Q: How can a nanobody grip a surface that mixes charged and polar groups, which are content in water, with greasy side chains? The target posing this problem is a bacterial gas vesicle protein.

Target: MALKFAEAIKKARTELETIIGLELGSTISAHPDGDGWRVTLEAVEKKSIPDSMDILGIFEVNLDGNGDISEFNRVRMRKRIDMDENA

Starting nanobody: QVQLQESGGGLVQPGGSLRLSCAASGFTLSVYLMSWVRQAPGEGREWVSYISRDGSTTYYADSVKGRFTIARDNVKNTLYLLMDSLKSDDTAVYYCARVIKVTTTGEFRPYPTVWGQGTQVTVSS

Modelled complex:
């Protein structure tokens, strides 16, 4: 069974949000990885005033062939106003 | 369907040995950190051991270190716990667990998502 691109993103976002309890931002990328997927997402680590100064965590999420998360890591952080230099 | 099924429990005398098995189905074992957890009567669950995806790194609770060995066979989709020098304190239901590896603060934090039904180990009298 193979997930489509859109399904992988949806599963990664739903499961990650449940586990970490943070408001999600953009999906940066999604790539097939073996029988599964590697999806890179943003989440709001710290809300700020103004919103442009929010601190975002950049998470790399690995999914298995069923779309279940096997691992995730916060690989970097950035302010919302700053460009993501590794995107 | 995703399942973990433990087996190999039983009654043994103190000083005896057992090998527990955990057969995984419905998912690929090799992409997950795996663990054994036990629960003695009237107590909470106690982490026994963790093993990395490729089996190269293992962790043990102090109470079992040197006596228990965690192992995995990713080709057979099976996790093992080899238990030697068993003591009455080892009496418990033993569970295997599928674990998400989480690294959010530079610290490793296992997050179990799937549990087996458990296998009873009873050490004598």
């Amino acid at each position: 069974m193979a997930l489509k691109f859109a399904e992988a993103i949806k599963k990664a976002r739903t499961e990650l949000e449940t586990i970490i309890g943070l408001e999600l931002g953009s999906t940066i990328s999604a790539h097939p990885d073996g029988d599964g997927w590697r999806v890179t997402l943003e989440a709001v680590e710290k809300k700020s005033i103004p919103d442009s100064m929010d601190i975002l965590g950049i998470f790399e999420v690995n999914l298995d062939g069923n779309g279940d998360i096997s691992e995730f890591n916060r690989v970097r952080m950035r302010k919302r106003i700053d460009m993501d230099e590794n995107a | 369907q995703v399942q973990l099924q433990e087996s190999g429990g039983g009654l043994v005398q103190p000083g005896g040995s057992l090998r527990l098995s955990c057969a995984a189905s419905g998912f690929t074992l090799s992409v997950y950190l795996m663990s054994w957890v036990r629960q003695a009567p009237g107590e909470g669950r106690e982490w026994v051991s963790y093993i990395s995806r490729d089996g190269s790194t293992t962790y043990y609770a102090d109470s079992v270190k040197g006596r228990f060995t965690i192992a995995r066979d990713n080709v057979k989709n099976t996790l093992y716990l080899l238990m030697d020098s068993l003591k009455s304190d080892d009496t418990a239901v033993y569970y295997c667990a599928r674990v998400i590896k989480v690294t959010t603060t530079g610290e490793f934090r296992p997050y179990p998502t799937v549990w087996g039904q458990g296998t009873q180990v009873t050490v004598s009298s």

A: It has to replace the water it displaces with well-matched partners. All structures and binding changes here are computed, not measured. Numbering runs sequentially along each chain rather than by an antibody scheme.

Q: In your opinion, does changing the binder's threonine 105 to aspartate push affinity up or down?

A: Up, by prediction, making this design the running best. In CDR3, Thr105 only grazes the target's Arg74, whereas the negatively charged aspartate forms a salt bridge with it. That apparently outweighs a lost hydrogen bond between binder Thr103 and target Asn73.

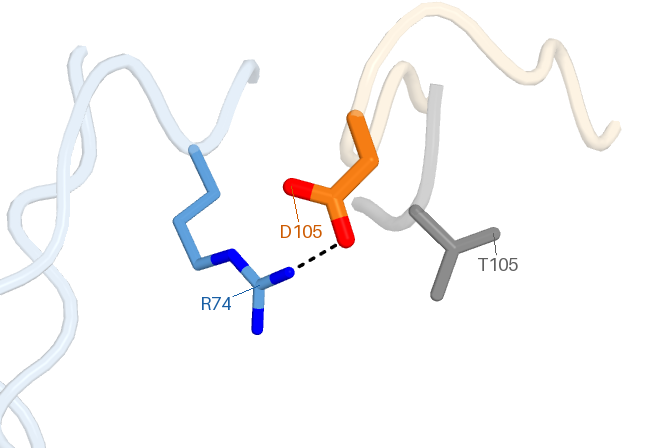
Threonine 105 (gray) to aspartate (orange), with the target's Arg74 (blue). Dashes in these pictures mark polar contacts in a single prediction; the text follows the consensus of the predictions, so the two can differ.

Q: Valine 102 to isoleucine: keep or toss?

A: Keep; predicted binding improves, and the running best gains this substitution. Both CDR3 side chains rest against the target's Phe72, and isoleucine's extra carbon may fill the space beside the ring better.

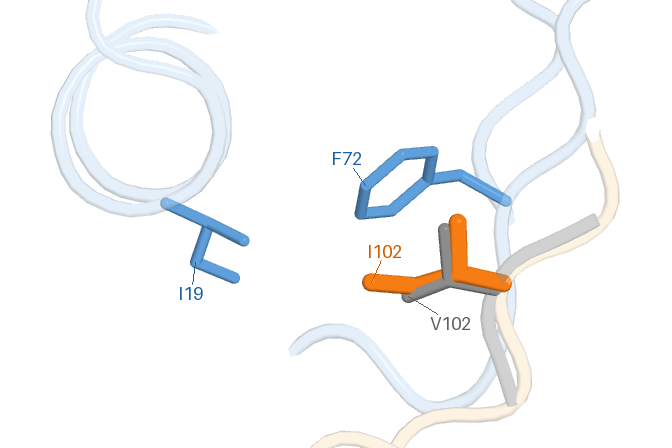
Valine 102 to isoleucine, with target Ile19 and Phe72.

Q: Is lysine 101 to histidine an upgrade?

A: No, a predicted downgrade. Either CDR3 residue makes backbone hydrogen bonds with target Ser70 and Phe72 and lies against Glu71. Binder Ile100 even gains contact with Ser70, but histidine, shorter and mostly uncharged, probably suits the acidic Glu71 less well.

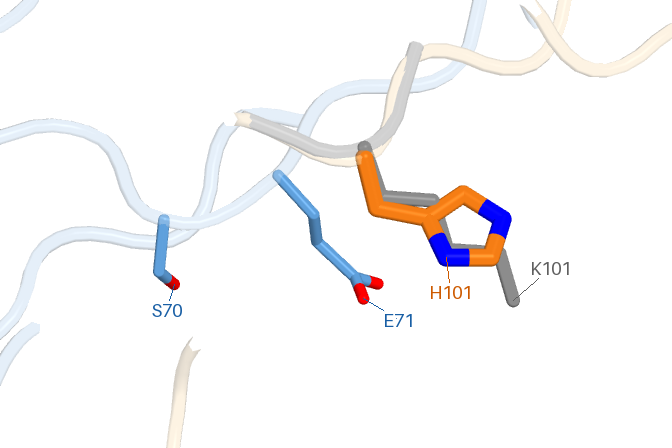
Lysine 101 to histidine, with target Ser70 and Glu71.

Q: Which direction does affinity move with tyrosine 111 to isoleucine?

A: Downward, as modelled. This CDR3 tyrosine leans on Ile19 in a target helix, which isoleucine hardly reaches. Binder Tyr32 also loses contact with target Ile69, and either loss could contribute.

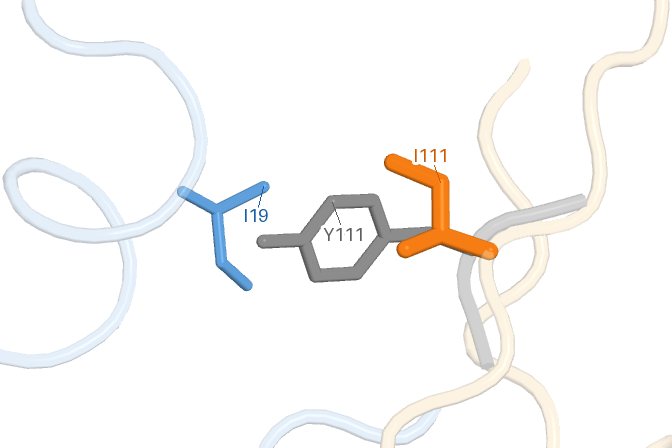
Tyrosine 111 to isoleucine, with target Ile19.

Q: State whether tyrosine 32 to asparagine is favourable or unfavourable.

A: Strongly unfavourable, by prediction. In CDR1, Tyr32 hydrogen-bonds to the target's Asp64 and nestles against Asp64, Ile69 and Ser70. Asparagine is probably too short to do both jobs, but this design cannot be placed reliably on the target, so its contacts are uncertain.

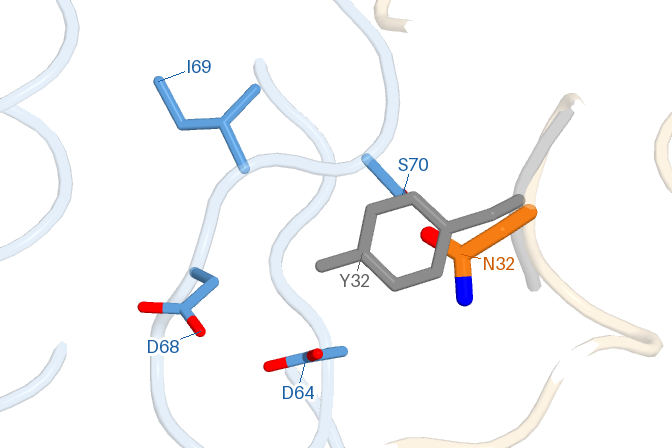
Tyrosine 32 to asparagine, overlaid on the earlier design's pose, with target Asp64, Asp68, Ile69 and Ser70.

Q: Would you say arginine 53 to glycine pushes affinity up or down?

A: Neither direction, the prediction suggests, so arginine stays. Its salt bridge from CDR2 to target Glu71 disappears, and glycine makes no lasting contact. The bridge may barely repay the cost of stripping water from its charges.

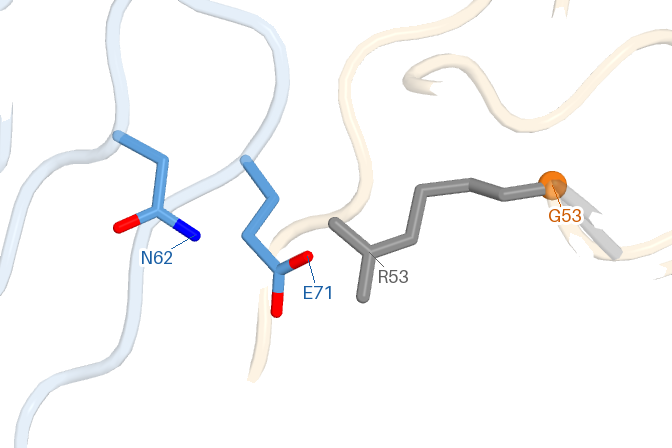
Arginine 53 to glycine, with target Asn62 and Glu71.

Q: Isoleucine 100 to leucine: keep or toss?

A: Toss; computed binding worsens. In CDR3, isoleucine contacts target Ile69 and Phe72. Leucine adds Ile19 and Glu71, and binder Lys101 gains a salt bridge to Glu71. However, the binder's Tyr32 and Tyr111 lose their packing against Ile69 and Ile19, respectively, so the different branching may unsettle its neighbours.

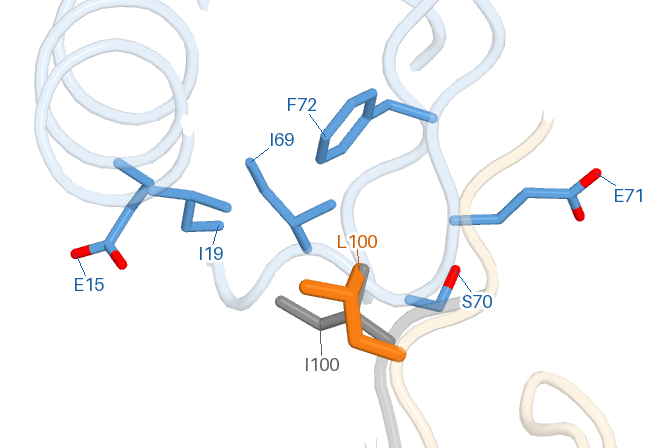
Isoleucine 100 to leucine, with target Ile19, Ile69, Glu71 and Phe72.

Q: Is lysine 101 to arginine an upgrade?

A: No, more of a predicted sidegrade, and lysine stays. Arginine preserves the backbone hydrogen bonds and the contact with target Glu71, suggesting that either long, positive side chain serves.

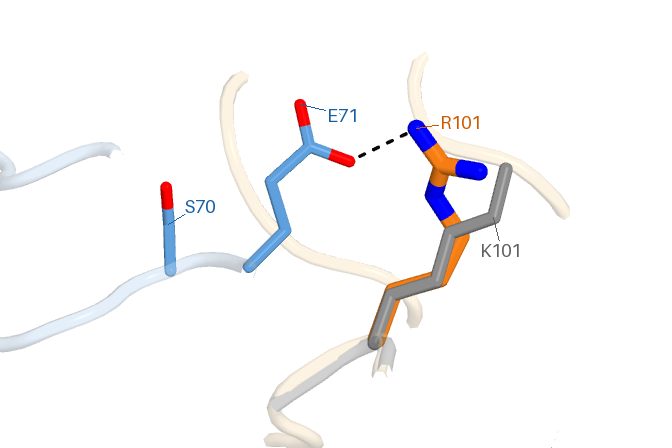
Lysine 101 to arginine, with target Ser70 and Glu71.

Q: Which way does affinity move with phenylalanine 27 to tyrosine?

A: Sharply downward, as computed. This CDR1 phenylalanine only brushes target Asp64 and Asn66, and tyrosine brushes Asn66 alone. Such faint contacts don't explain so large a drop.

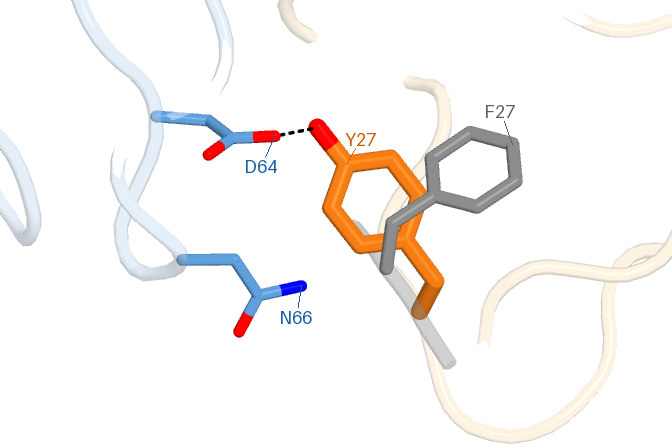
Phenylalanine 27 to tyrosine, with target Asp64 and Asn66.

Q: Is valine 99 to glycine favourable or unfavourable for binding?

A: Very unfavourable in the prediction. Both residues scarcely meet target Ser70, and binder Ile100 gains contact with it, so the interface offers little explanation. Glycine's flexibility might loosen the base of CDR3.

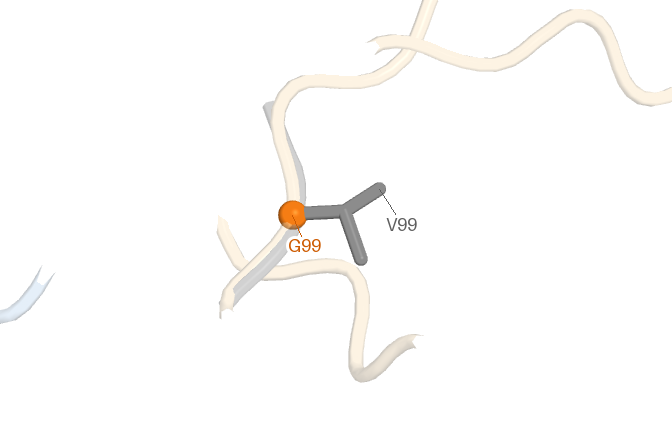
Valine 99 to glycine, with no target residue near enough to draw.

Q: What is your view of threonine 104 to tryptophan: affinity up or down?

A: Up, as modelled, and this design becomes the running best. Threonine at this CDR3 position lies against target Arg74 alone. Tryptophan keeps that contact and reaches Ile20, Phe59 and Phe72, so its broad ring plausibly shields a hydrophobic patch from water.

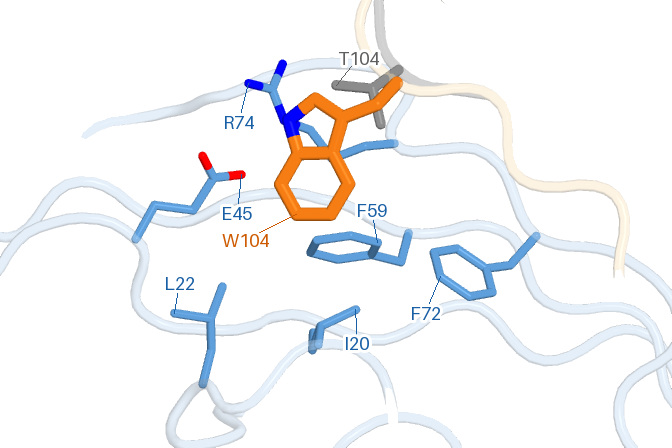
Threonine 104 to tryptophan, with target Ile20, Phe59, Phe72 and Arg74.

Q: Lysine 101 to serine: keep or toss?

A: Toss; predicted binding worsens greatly. The backbone bonds and contact with target Glu71 persist, and binder Val31, Thr103 and Trp104 even gain contacts. Those changes don't account for the drop, but taken with histidine and arginine, serine suggests that length and positive charge matter here.

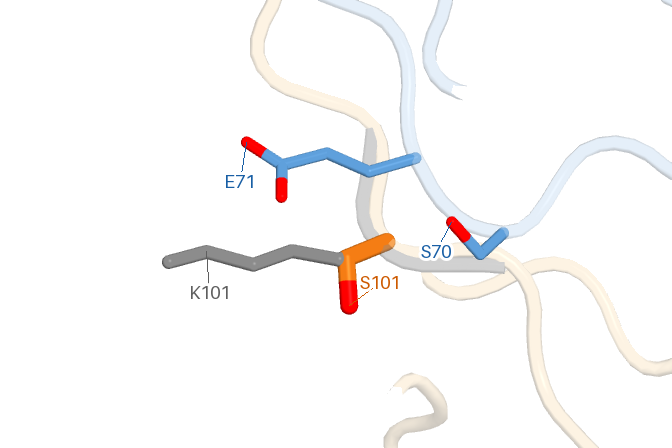
Lysine 101 to serine, with target Ser70 and Glu71.

Q: Is isoleucine 102 to serine an upgrade?

A: No, a computed downgrade. Serine still touches target Phe72 and adds a hydrogen bond to its backbone, while binder Thr103 trades packing against target Asn73 for a backbone hydrogen bond. The new bonds seemingly cannot replace a greasy side chain beside the ring.

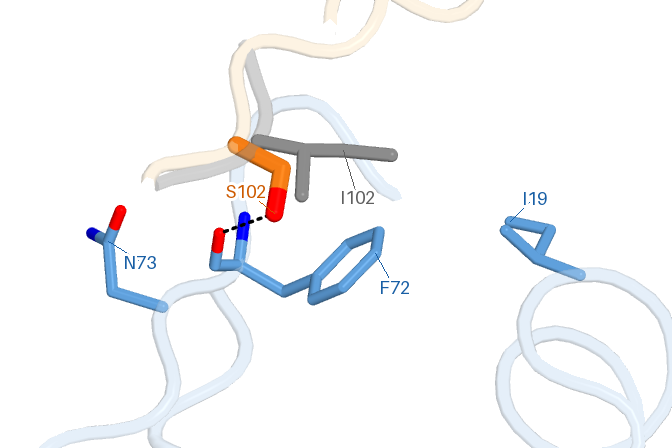
Isoleucine 102 to serine, with target Ile19, Phe72 and Asn73.

Q: Where does affinity go with aspartate 105 to tryptophan?

A: Steeply downward, by prediction. Tryptophan rests against target Arg74 but gives up the salt bridge. Binder Thr103 regains its hydrogen bond to target Asn73, yet the charge pair again appears more valuable.

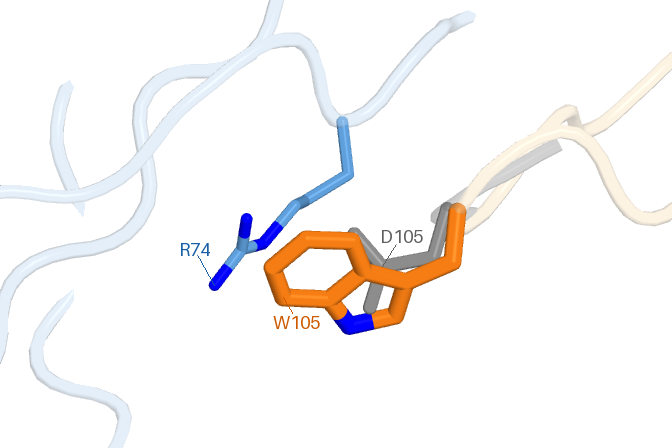
Aspartate 105 to tryptophan, with target Arg74.

Q: State whether tyrosine 111 to asparagine is favourable or unfavourable.

A: Neither; it looks neutral in the prediction, and tyrosine stays. Like isoleucine earlier, asparagine hardly reaches target Ile19. Losing that contact alone therefore seems not to explain isoleucine's penalty, although the running best has since gained Trp104.

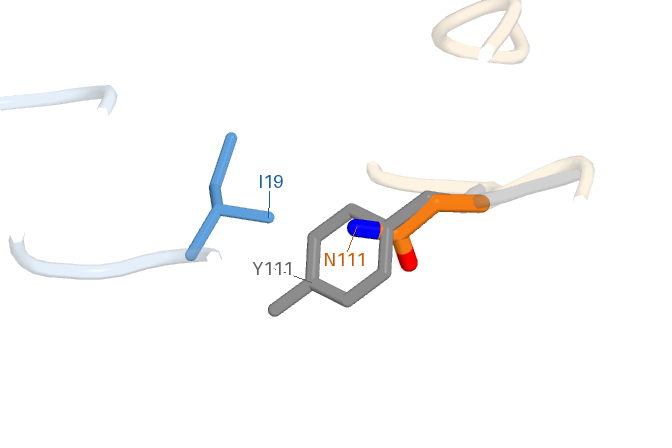
Tyrosine 111 to asparagine, with target Ile19.

Q: Do you expect glycine 26 to tyrosine to push affinity up or down?

A: Neither, as computed, so glycine stays. This CDR1 position hydrogen-bonds to target Asn66 through its backbone, which works with either residue.

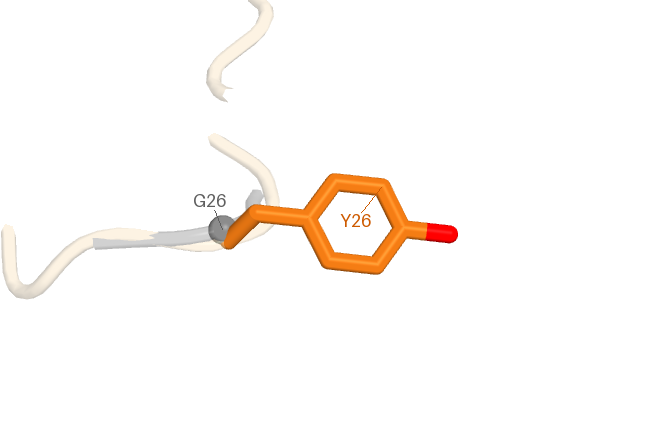
Glycine 26 to tyrosine, with no target residue near enough to draw.

Q: Which design ranks highest overall?

A: The one combining valine 102 to isoleucine, threonine 104 to tryptophan and threonine 105 to aspartate. It is predicted to bind far better than the start, with a confidently modelled interface.

Its sequence: QVQLQESGGGLVQPGGSLRLSCAASGFTLSVYLMSWVRQAPGEGREWVSYISRDGSTTYYADSVKGRFTIARDNVKNTLYLLMDSLKSDDTAVYYCARVIKITWDGEFRPYPTVWGQGTQVTVSS

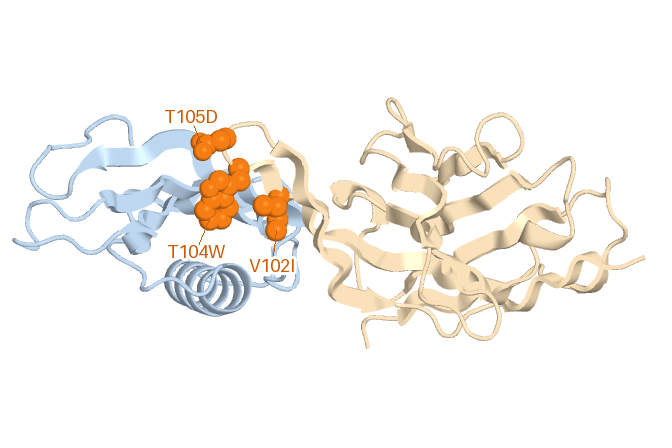
The whole complex, with the target pale blue, the binder pale orange and the substituted side chains as orange spheres.

Q: What does this target want from a binder?

A: The predictions favour a CDR3 whose backbone at positions 101 and 103 pairs with the target strand at Ser70, Phe72 and Arg74. Around it, they favour isoleucines at binder positions 100 and 102 and a large aromatic at 104, all against target Phe72. They also favour a long, positive residue at 101 beside target Glu71, and an acidic one at 105 facing Arg74. The binder's Tyr32 meets target Asp64, while its Arg98, never varied, forms salt bridges with Asp64 and Asp68.

They disfavour shrinking binder Tyr32 or Val99, removing the charge at 101 or 105, and placing tyrosine at 27, leucine at 100, serine at 102 or isoleucine at 111. Positions 26 and 53 look more forgiving, though each has only one substitution to judge by. Extra contacts alone are a poor guide, since predicted binding seems to depend more on matching shape and charge at each position.